# Mutating a nanobody against bacteriohemerythrin

The target was a bacteriohemerythrin from Bryobacterales.

Target sequence: MAFLDWQESFSVKVPELDQQHRRLVDMINRLHDALKAGGDPHVAASILDDLVVYTRHHFSTEERFMEECGYPELEDHRRRHRAMEARVGAFRQEAGEGTIRFQLRLMNFLKEWLQKHILETDMRYSSHVAARHRQ

Starting nanobody, numbered sequentially along the chain: QVQLQESGGGLVQAGGSLRLSCAASGSISKRYAMGWYRQAPGKQRELVAVIGGLAIDYADSVKGRFTISRDNAKNTVYLQMDSLRPEDTAVYYCNAINPYDYKSTYWGQGTQVTVSS

A model of the two together, with the target as the first chain:
């Protein structure tokens, strides 16, 4: 059983965004496995850095999609993305860089944040697209 | 401060190849991810490829045709573009991203790639 299992309930019914969400899940699981193995800590640090960068790319794609489909809550969604990015930066400063403790704490935060964000926030734009088709 | 300079754009026939380069000047950490975005007329900027410390990621539309690589000794990232199509026509932008400081993102001025049918 993976640290974070993909579930059908995570699908936002937009293939490109689902693929990116799956990629994020995969990167979180790879980070977990690297930390659990207890090997070279620079490997886990590199995976974590890459995961954080990919999250920003994902947010950019998601915001583009929402703008293109006329999603009325786009600006609220953007604010949530910026707040998460700011939290990640502040979290690094608070926790001390380069330690396994920091890596574990940030990994757990990203897992919990991603699940909540997909299920509660991203689903709103999925519902918006579905509602437009009911006419 | 970091400055990024793209080069290698131009006009090419469909099916052809181009290689873009992006040289970084100034201090840039190995921990910065580097990548390529593109913006076609009337469209929003989209990710093409990114290379981090360990991971390489591509947009689905370019997988198998484009290859990103990095020479840390020269502070340069490359984008090899093969099997070019008219829909690849865009301004291509290099960027460098600090994972933990979203305000420390740097962009180049862009280089035009035009693919004729």
């Amino acid at each position: 059983m993976a640290f974070l299992d993909w579930q059908e309930s995570f699908s936002v019914k937009v293939p490109e965004l689902d693929q990116q969400h799956r990629r994020l899940v995969d990167m979180i699981n790879r980070l977990h496995d690297a930390l659990k193995a207890g090997g070279d800590p620079h490997v886990a640090a590199s995976i974590l850095d890459d995961l954080v960068v990919y999250t920003r790319h994902h947010f950019s794609t998601e915001e583009r999609f929402m703008e293109e489909c006329g999603y009325p809550e786009l600006e609220d969604h953007r604010r949530r993305h910026r707040a998460m990015e700011a939290r990640v930066g502040a979290f690094r400063q608070e926790a001390g860089e380069g330690t396994i403790r920091f890596q574990l704490r940030l990994m757990n935060f990203l897992k919990e944040w991603l699940q909540k964000h997909i299920l509660e926030t991203d689903m709103r734009y999925s519902s918006h697209v579905a509602a437009r088709h009911r006419q | 401060q970091v400055q990024l300079q793209e080069s290698g754009g131009g006009l090419v026939q469909a099916g052809g190849s181009l290689r873009l380069s992006c040289a970084a000047s100034g201090s840039i950490s190995k921990r910065y991810a580097m990548g390529w975005y593109r913006q076609a007329p009337g469209k929003q900027r989209e990710l093409v490829a990114v290379i981090g410390g360990l991971a390489i990621d591509y947009a689905d539309s370019v997988k198998g045709r484009f290859t990103i690589s990095r020479d840390n000794a020269k502070n340069t990232v490359y984008l090899q573009m093969d099997s070019l199509r008219p829909e690849d026509t865009a301004v291509y932008y290099c960027n460098a991203i600090n994972p933990y400081d979203y305000k420390s993102t740097y962009w180049g001025q862009g280089t035009q790639v035009t693919v004729s049918s």

All structures and effects on binding described here were computed predictions, not measurements.

## CDR3 and its neighbouring loops

Round 1 made I97F in the nanobody's CDR3, and predicted binding was reduced. I97 had only grazed the target's V53, R56 and H57, yet with phenylalanine the nanobody could not be placed reliably. The ring may have needed more room than the site offered.

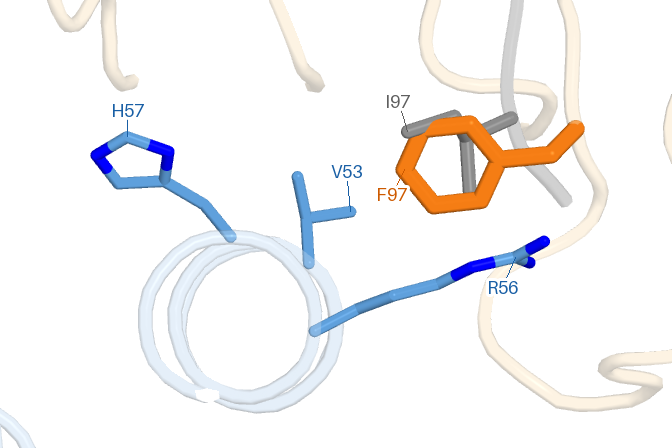
I97F near target V53, R56 and H57, with the old side chain gray, the new one orange and target residues blue. Each close-up shows one of several predicted models, with close polar atoms joined by dashes; some don't hold up in repeat predictions, and the text doesn't count them.

Round 2 combined R31Q in CDR1 with P99F in CDR3 and underperformed the parent in silico. R31 had formed a salt bridge with target D49, though near the like-charged R92. P99 had rested against target D49, V52 and V53, its backbone hydrogen-bonded to R56. The variant had no dependable binding mode, and this round could not divide the blame between the mutations.

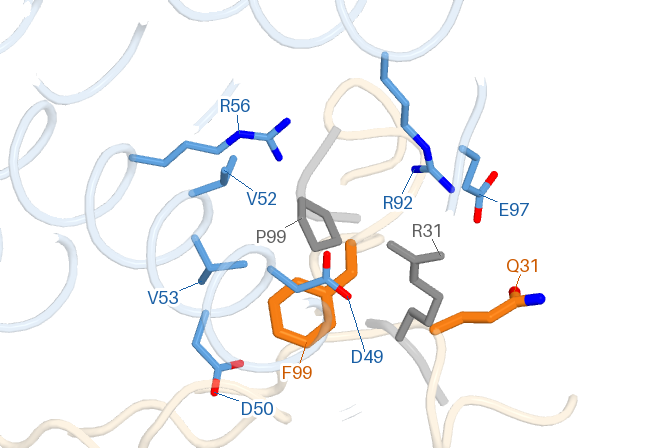
R31Q and P99F laid onto the parent's pose, with target D49, V52, V53, R56 and R92.

In round 3, P99I alone gave a poorer predicted binder, again with an uncertain placement. Isoleucine is hydrophobic enough to suit the target's V52 and V53, so proline probably contributed something more, such as its compact shape or its restraint on the loop backbone.

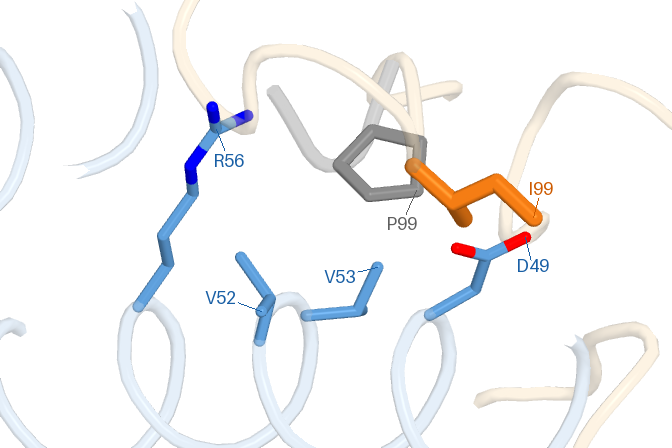
P99I laid onto the parent's pose, beside target D49, V52, V53 and R56.

Round 4 moved to CDR2 with D57G, which was expected to reduce affinity. The aspartate had paired with target R23 and lain against Y54, and no convincing complex emerged with glycine. Removing the whole side chain may have left that surface uncovered or loosened the backbone.

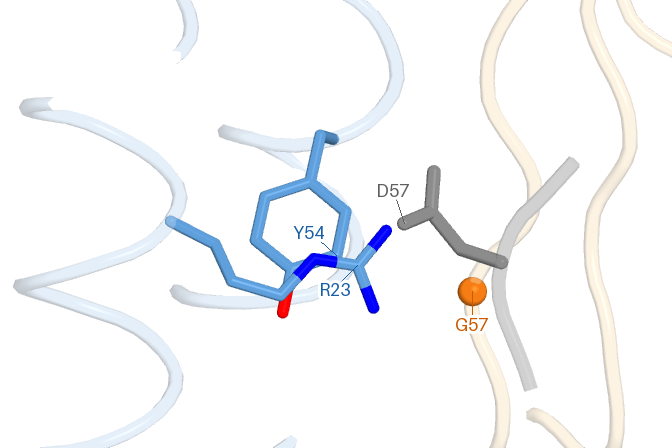
D57G beside target R23 and Y54.

With D101W, in CDR3, round 5 produced a far poorer predicted binder. D101 had only brushed target R56, so there was little direct contact to lose. The variant's position was unresolved, perhaps because the bulky indole could not fit between the loop and the target helices.

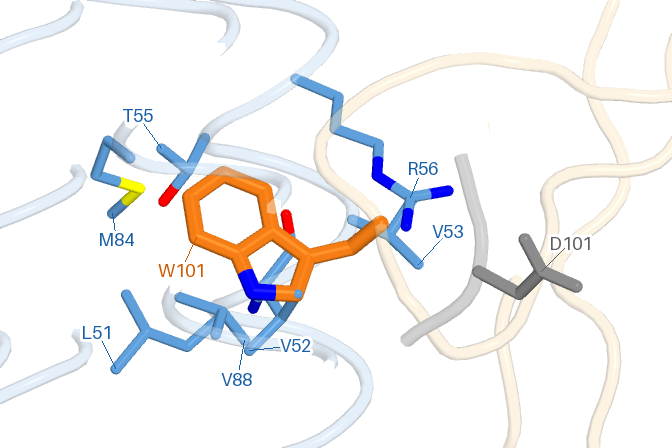
D101W laid onto the parent's pose, with target V52, T55, R56, M84 and V88.

Round 6 changed the adjacent residue with Y100D, and predicted binding fell sharply. The tyrosine had hydrogen-bonded to target D49 and nestled among D49, V52, V88 and R92. Aspartate yielded no trustworthy pose. It plausibly gave up that packing while bringing a negative charge toward D49. The starting design remained the parent.

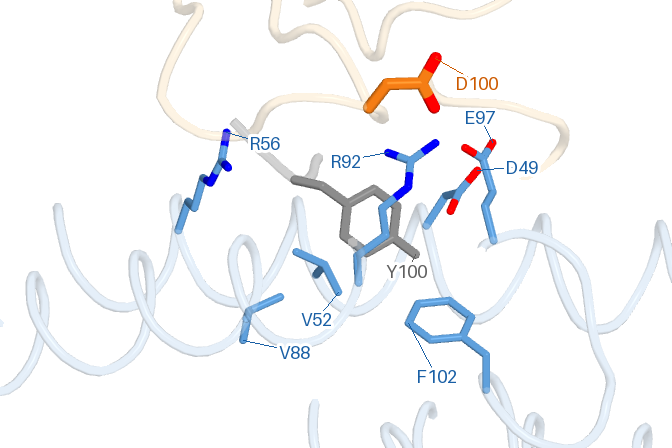
Y100D laid onto the parent's pose, among target D49, V52, V88 and R92.

## CDR2 and CDR3 along the target's D49 helix

Round 7 introduced G53R in CDR2, which was expected to enhance affinity greatly. Glycine had offered only a backbone hydrogen bond to target D50. Arginine kept that bond, lay along target S46 and D49, hydrogen-bonded to S46 and formed a salt bridge with D49. The nanobody's Y100 also gained contact with target F102. A long, positive side chain appeared well matched to this acidic stretch of helix, and G53R was carried forward.

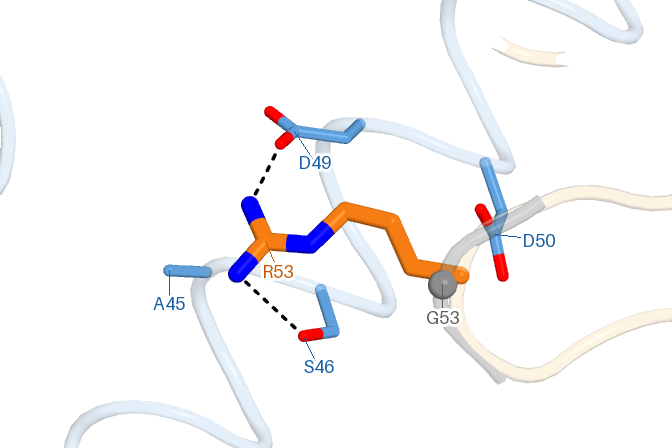
G53R with target A45, S46, D49 and D50.

Next door, G52T in round 8 fell far short of the new parent in silico. G52 had made only glancing contact with target D50, and the threonine variant found no reliable orientation. A branched side chain may have crowded the helix or disfavoured a backbone conformation that glycine allowed.

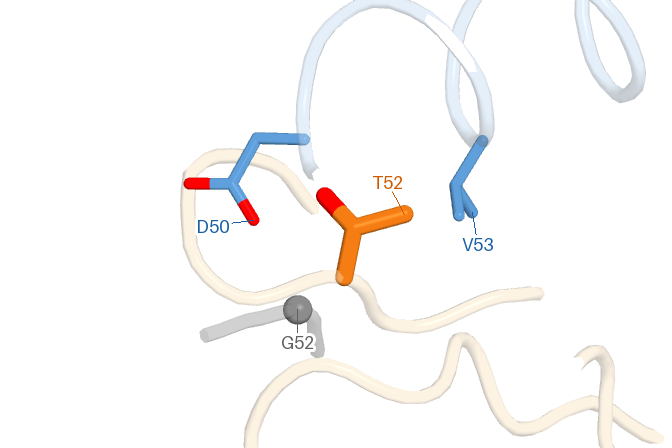
G52T near target D50 and V53.

Round 9 paired D101G with Y102L in CDR3, and the result was expected to be a weaker binder. In this parent, D101's backbone hydrogen-bonded to target R56 and Y102 covered target E85 and A86. Glycine scarcely reached R56, and leucine made no lasting contact. The nanobody's S104 gained a hydrogen bond to R56, but its N98, Q44 and Y100 lost interactions with target R56, E67 and F102, respectively. A floppier loop or the missing ring could each have been responsible.

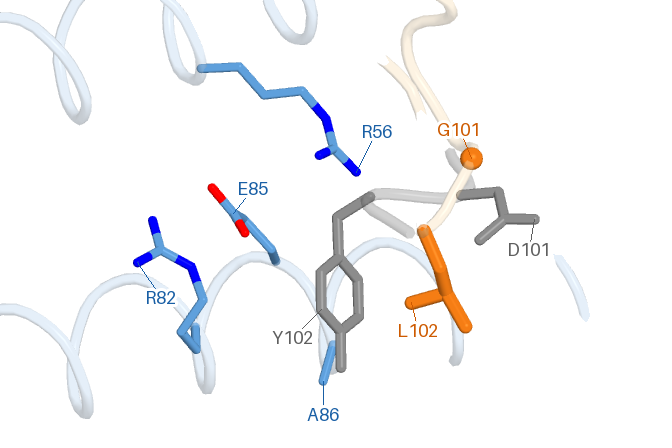
D101G and Y102L with target R56, R82, E85 and A86.

In round 10, R53N and L54Y together greatly reduced predicted binding. Both CDR2 residues had leaned on target S46 and made backbone hydrogen bonds to D50, and the variant could not be positioned with confidence. Short, neutral asparagine could not reproduce the salt bridge to target D49, and tyrosine may have been too large, but their effects were not separated.

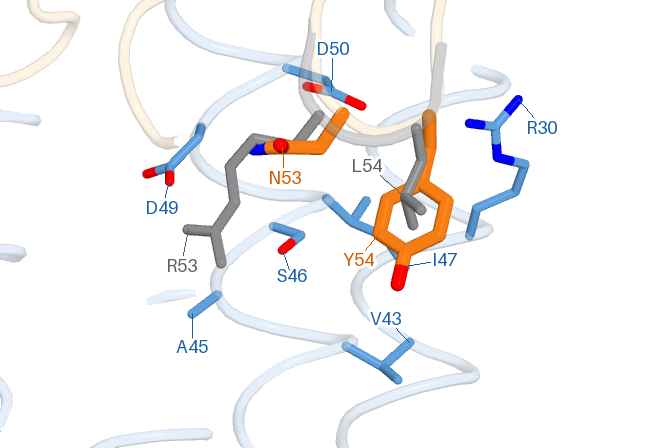
R53N and L54Y with target V43, S46, D49 and D50.

Round 11 tried P99F in CDR3 by itself, giving a much poorer predicted binder. Proline's close fit against target D49, V52 and V53 gave way to an ill-defined complex. In this parent, then, phenylalanine was harmful without R31Q, consistent with a need for a small, rigid residue.

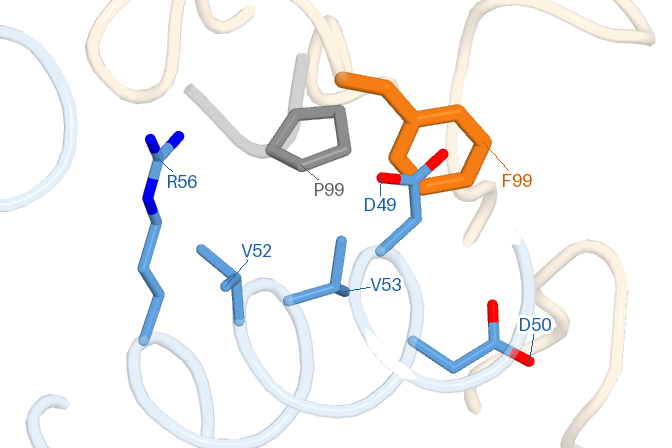
P99F laid onto the parent's pose, beside target D49, V52, V53 and R56.

Round 12 brought D57L in CDR2 together with Y100R in CDR3, and the pair outperformed the parent in silico. Leucine gave up the salt bridge to target R23 but, unlike the earlier glycine, still supplied a side chain to cover Y54. R100 lost tyrosine's contacts with target V52, V88 and F102, yet stayed against D49 and R92 and formed salt bridges with D49 and E97. Those acids may have offset the nearby positive charge of R92, which would also fit the poor showing of aspartate here.

Elsewhere, the nanobody's E46 gained a salt bridge to target R64, and its I56 a backbone hydrogen bond to target R23. Its R31 lost salt bridges to the very acids R100 now engaged, and P99 slipped away from target V52. Neither mutation could be credited alone, and both joined the parent.

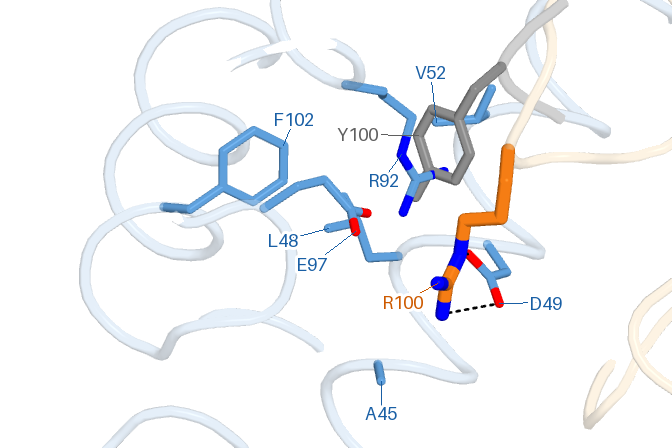
Y100R among target D49, V52, R92, E97 and F102.

## CDR3 around the target's R56 and R92

Round 13 made T105N near the end of CDR3, and predicted binding was improved. Threonine had hydrogen-bonded to target R56, whereas asparagine hardly touched it, and the backbone of the nanobody's S104 bonded to R56 instead. The loop may have settled more comfortably, although this exchange did not clearly explain the gain. T105N was kept.

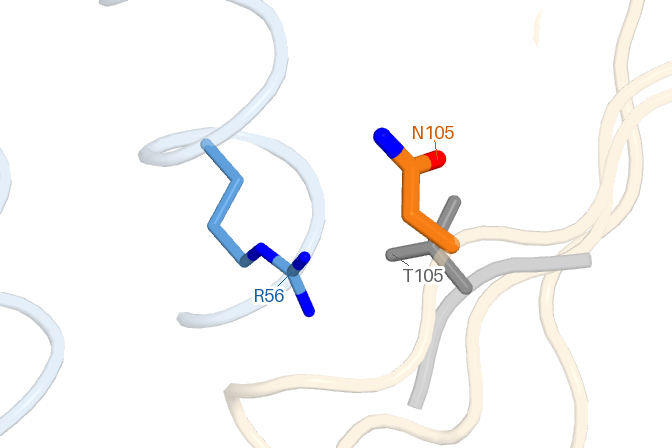
T105N beside target R56.

The S104Q variant of round 14 was expected to be a much weaker binder. Serine's backbone bond to target R56 disappeared, and glutamine found no stable partner. The nanobody's Y102 also lost its backbone bond to R56 and left target A86 and G89 for V52, while I97 picked up contact with target V53. Small serine had probably supported a loop shape that glutamine disturbed.

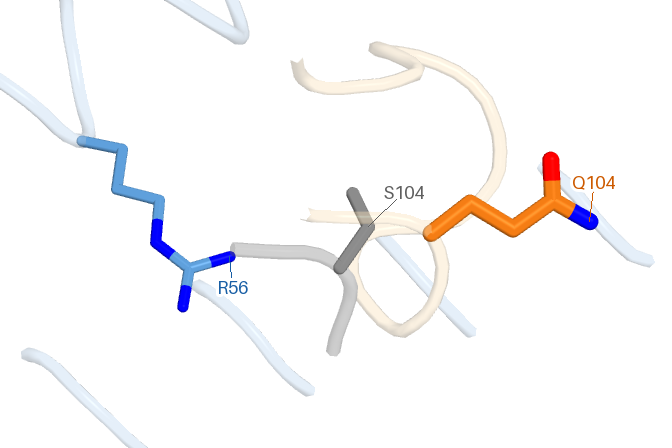
S104Q beside target R56.

In round 15, P99K underperformed badly in silico. Lysine preserved proline's contacts with target D49 and V53 and its backbone hydrogen bond to R92, so the local contacts did not explain the drop. The losses were in CDR2: R53's salt bridge to target D49, A55's contact with D50 and I56's backbone bond to R23. Replacing proline may have altered how the whole nanobody sat on the target.

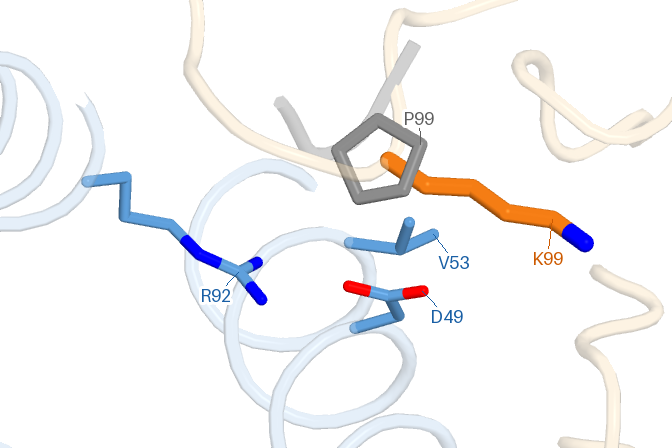
P99K with target D49, V53 and R92.

## The whole interface

The best design carried G53R, D57L, Y100R and T105N, and was a far better predicted binder than the start, with a confidently modelled interface.

Final sequence: QVQLQESGGGLVQAGGSLRLSCAASGSISKRYAMGWYRQAPGKQRELVAVIGRLAILYADSVKGRFTISRDNAKNTVYLQMDSLRPEDTAVYYCNAINPRDYKSNYWGQGTQVTVSS

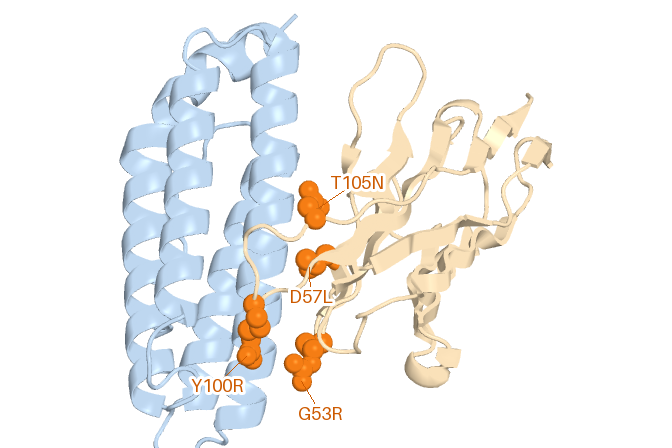
The final complex, with the target pale blue, the nanobody pale orange and the side chains of G53R, D57L, Y100R and T105N as orange spheres.

The predictions favoured long, positive side chains facing the target's D49 and E97: most clearly arginine at nanobody position 53, and also arginine at 100, tested together with leucine at 57 over target R23 and Y54. The CDR2 backbone held target D50. In the framework, which was never mutated, Y37, L47 and V50 surrounded target H57, and Q44 and E46 met target R64.

They also favoured residues that seemed to shape the nanobody's loops: glycine at 52, proline at 99, serine at 104 and asparagine at 105, with Y102 lying over target E85, A86 and G89 and the CDR3 backbone engaging target R56. The changes they disfavoured were added bulk at 52, 97, 101 or 104, a negative charge at 100, loss of the side chain at 57, and every replacement tried for P99.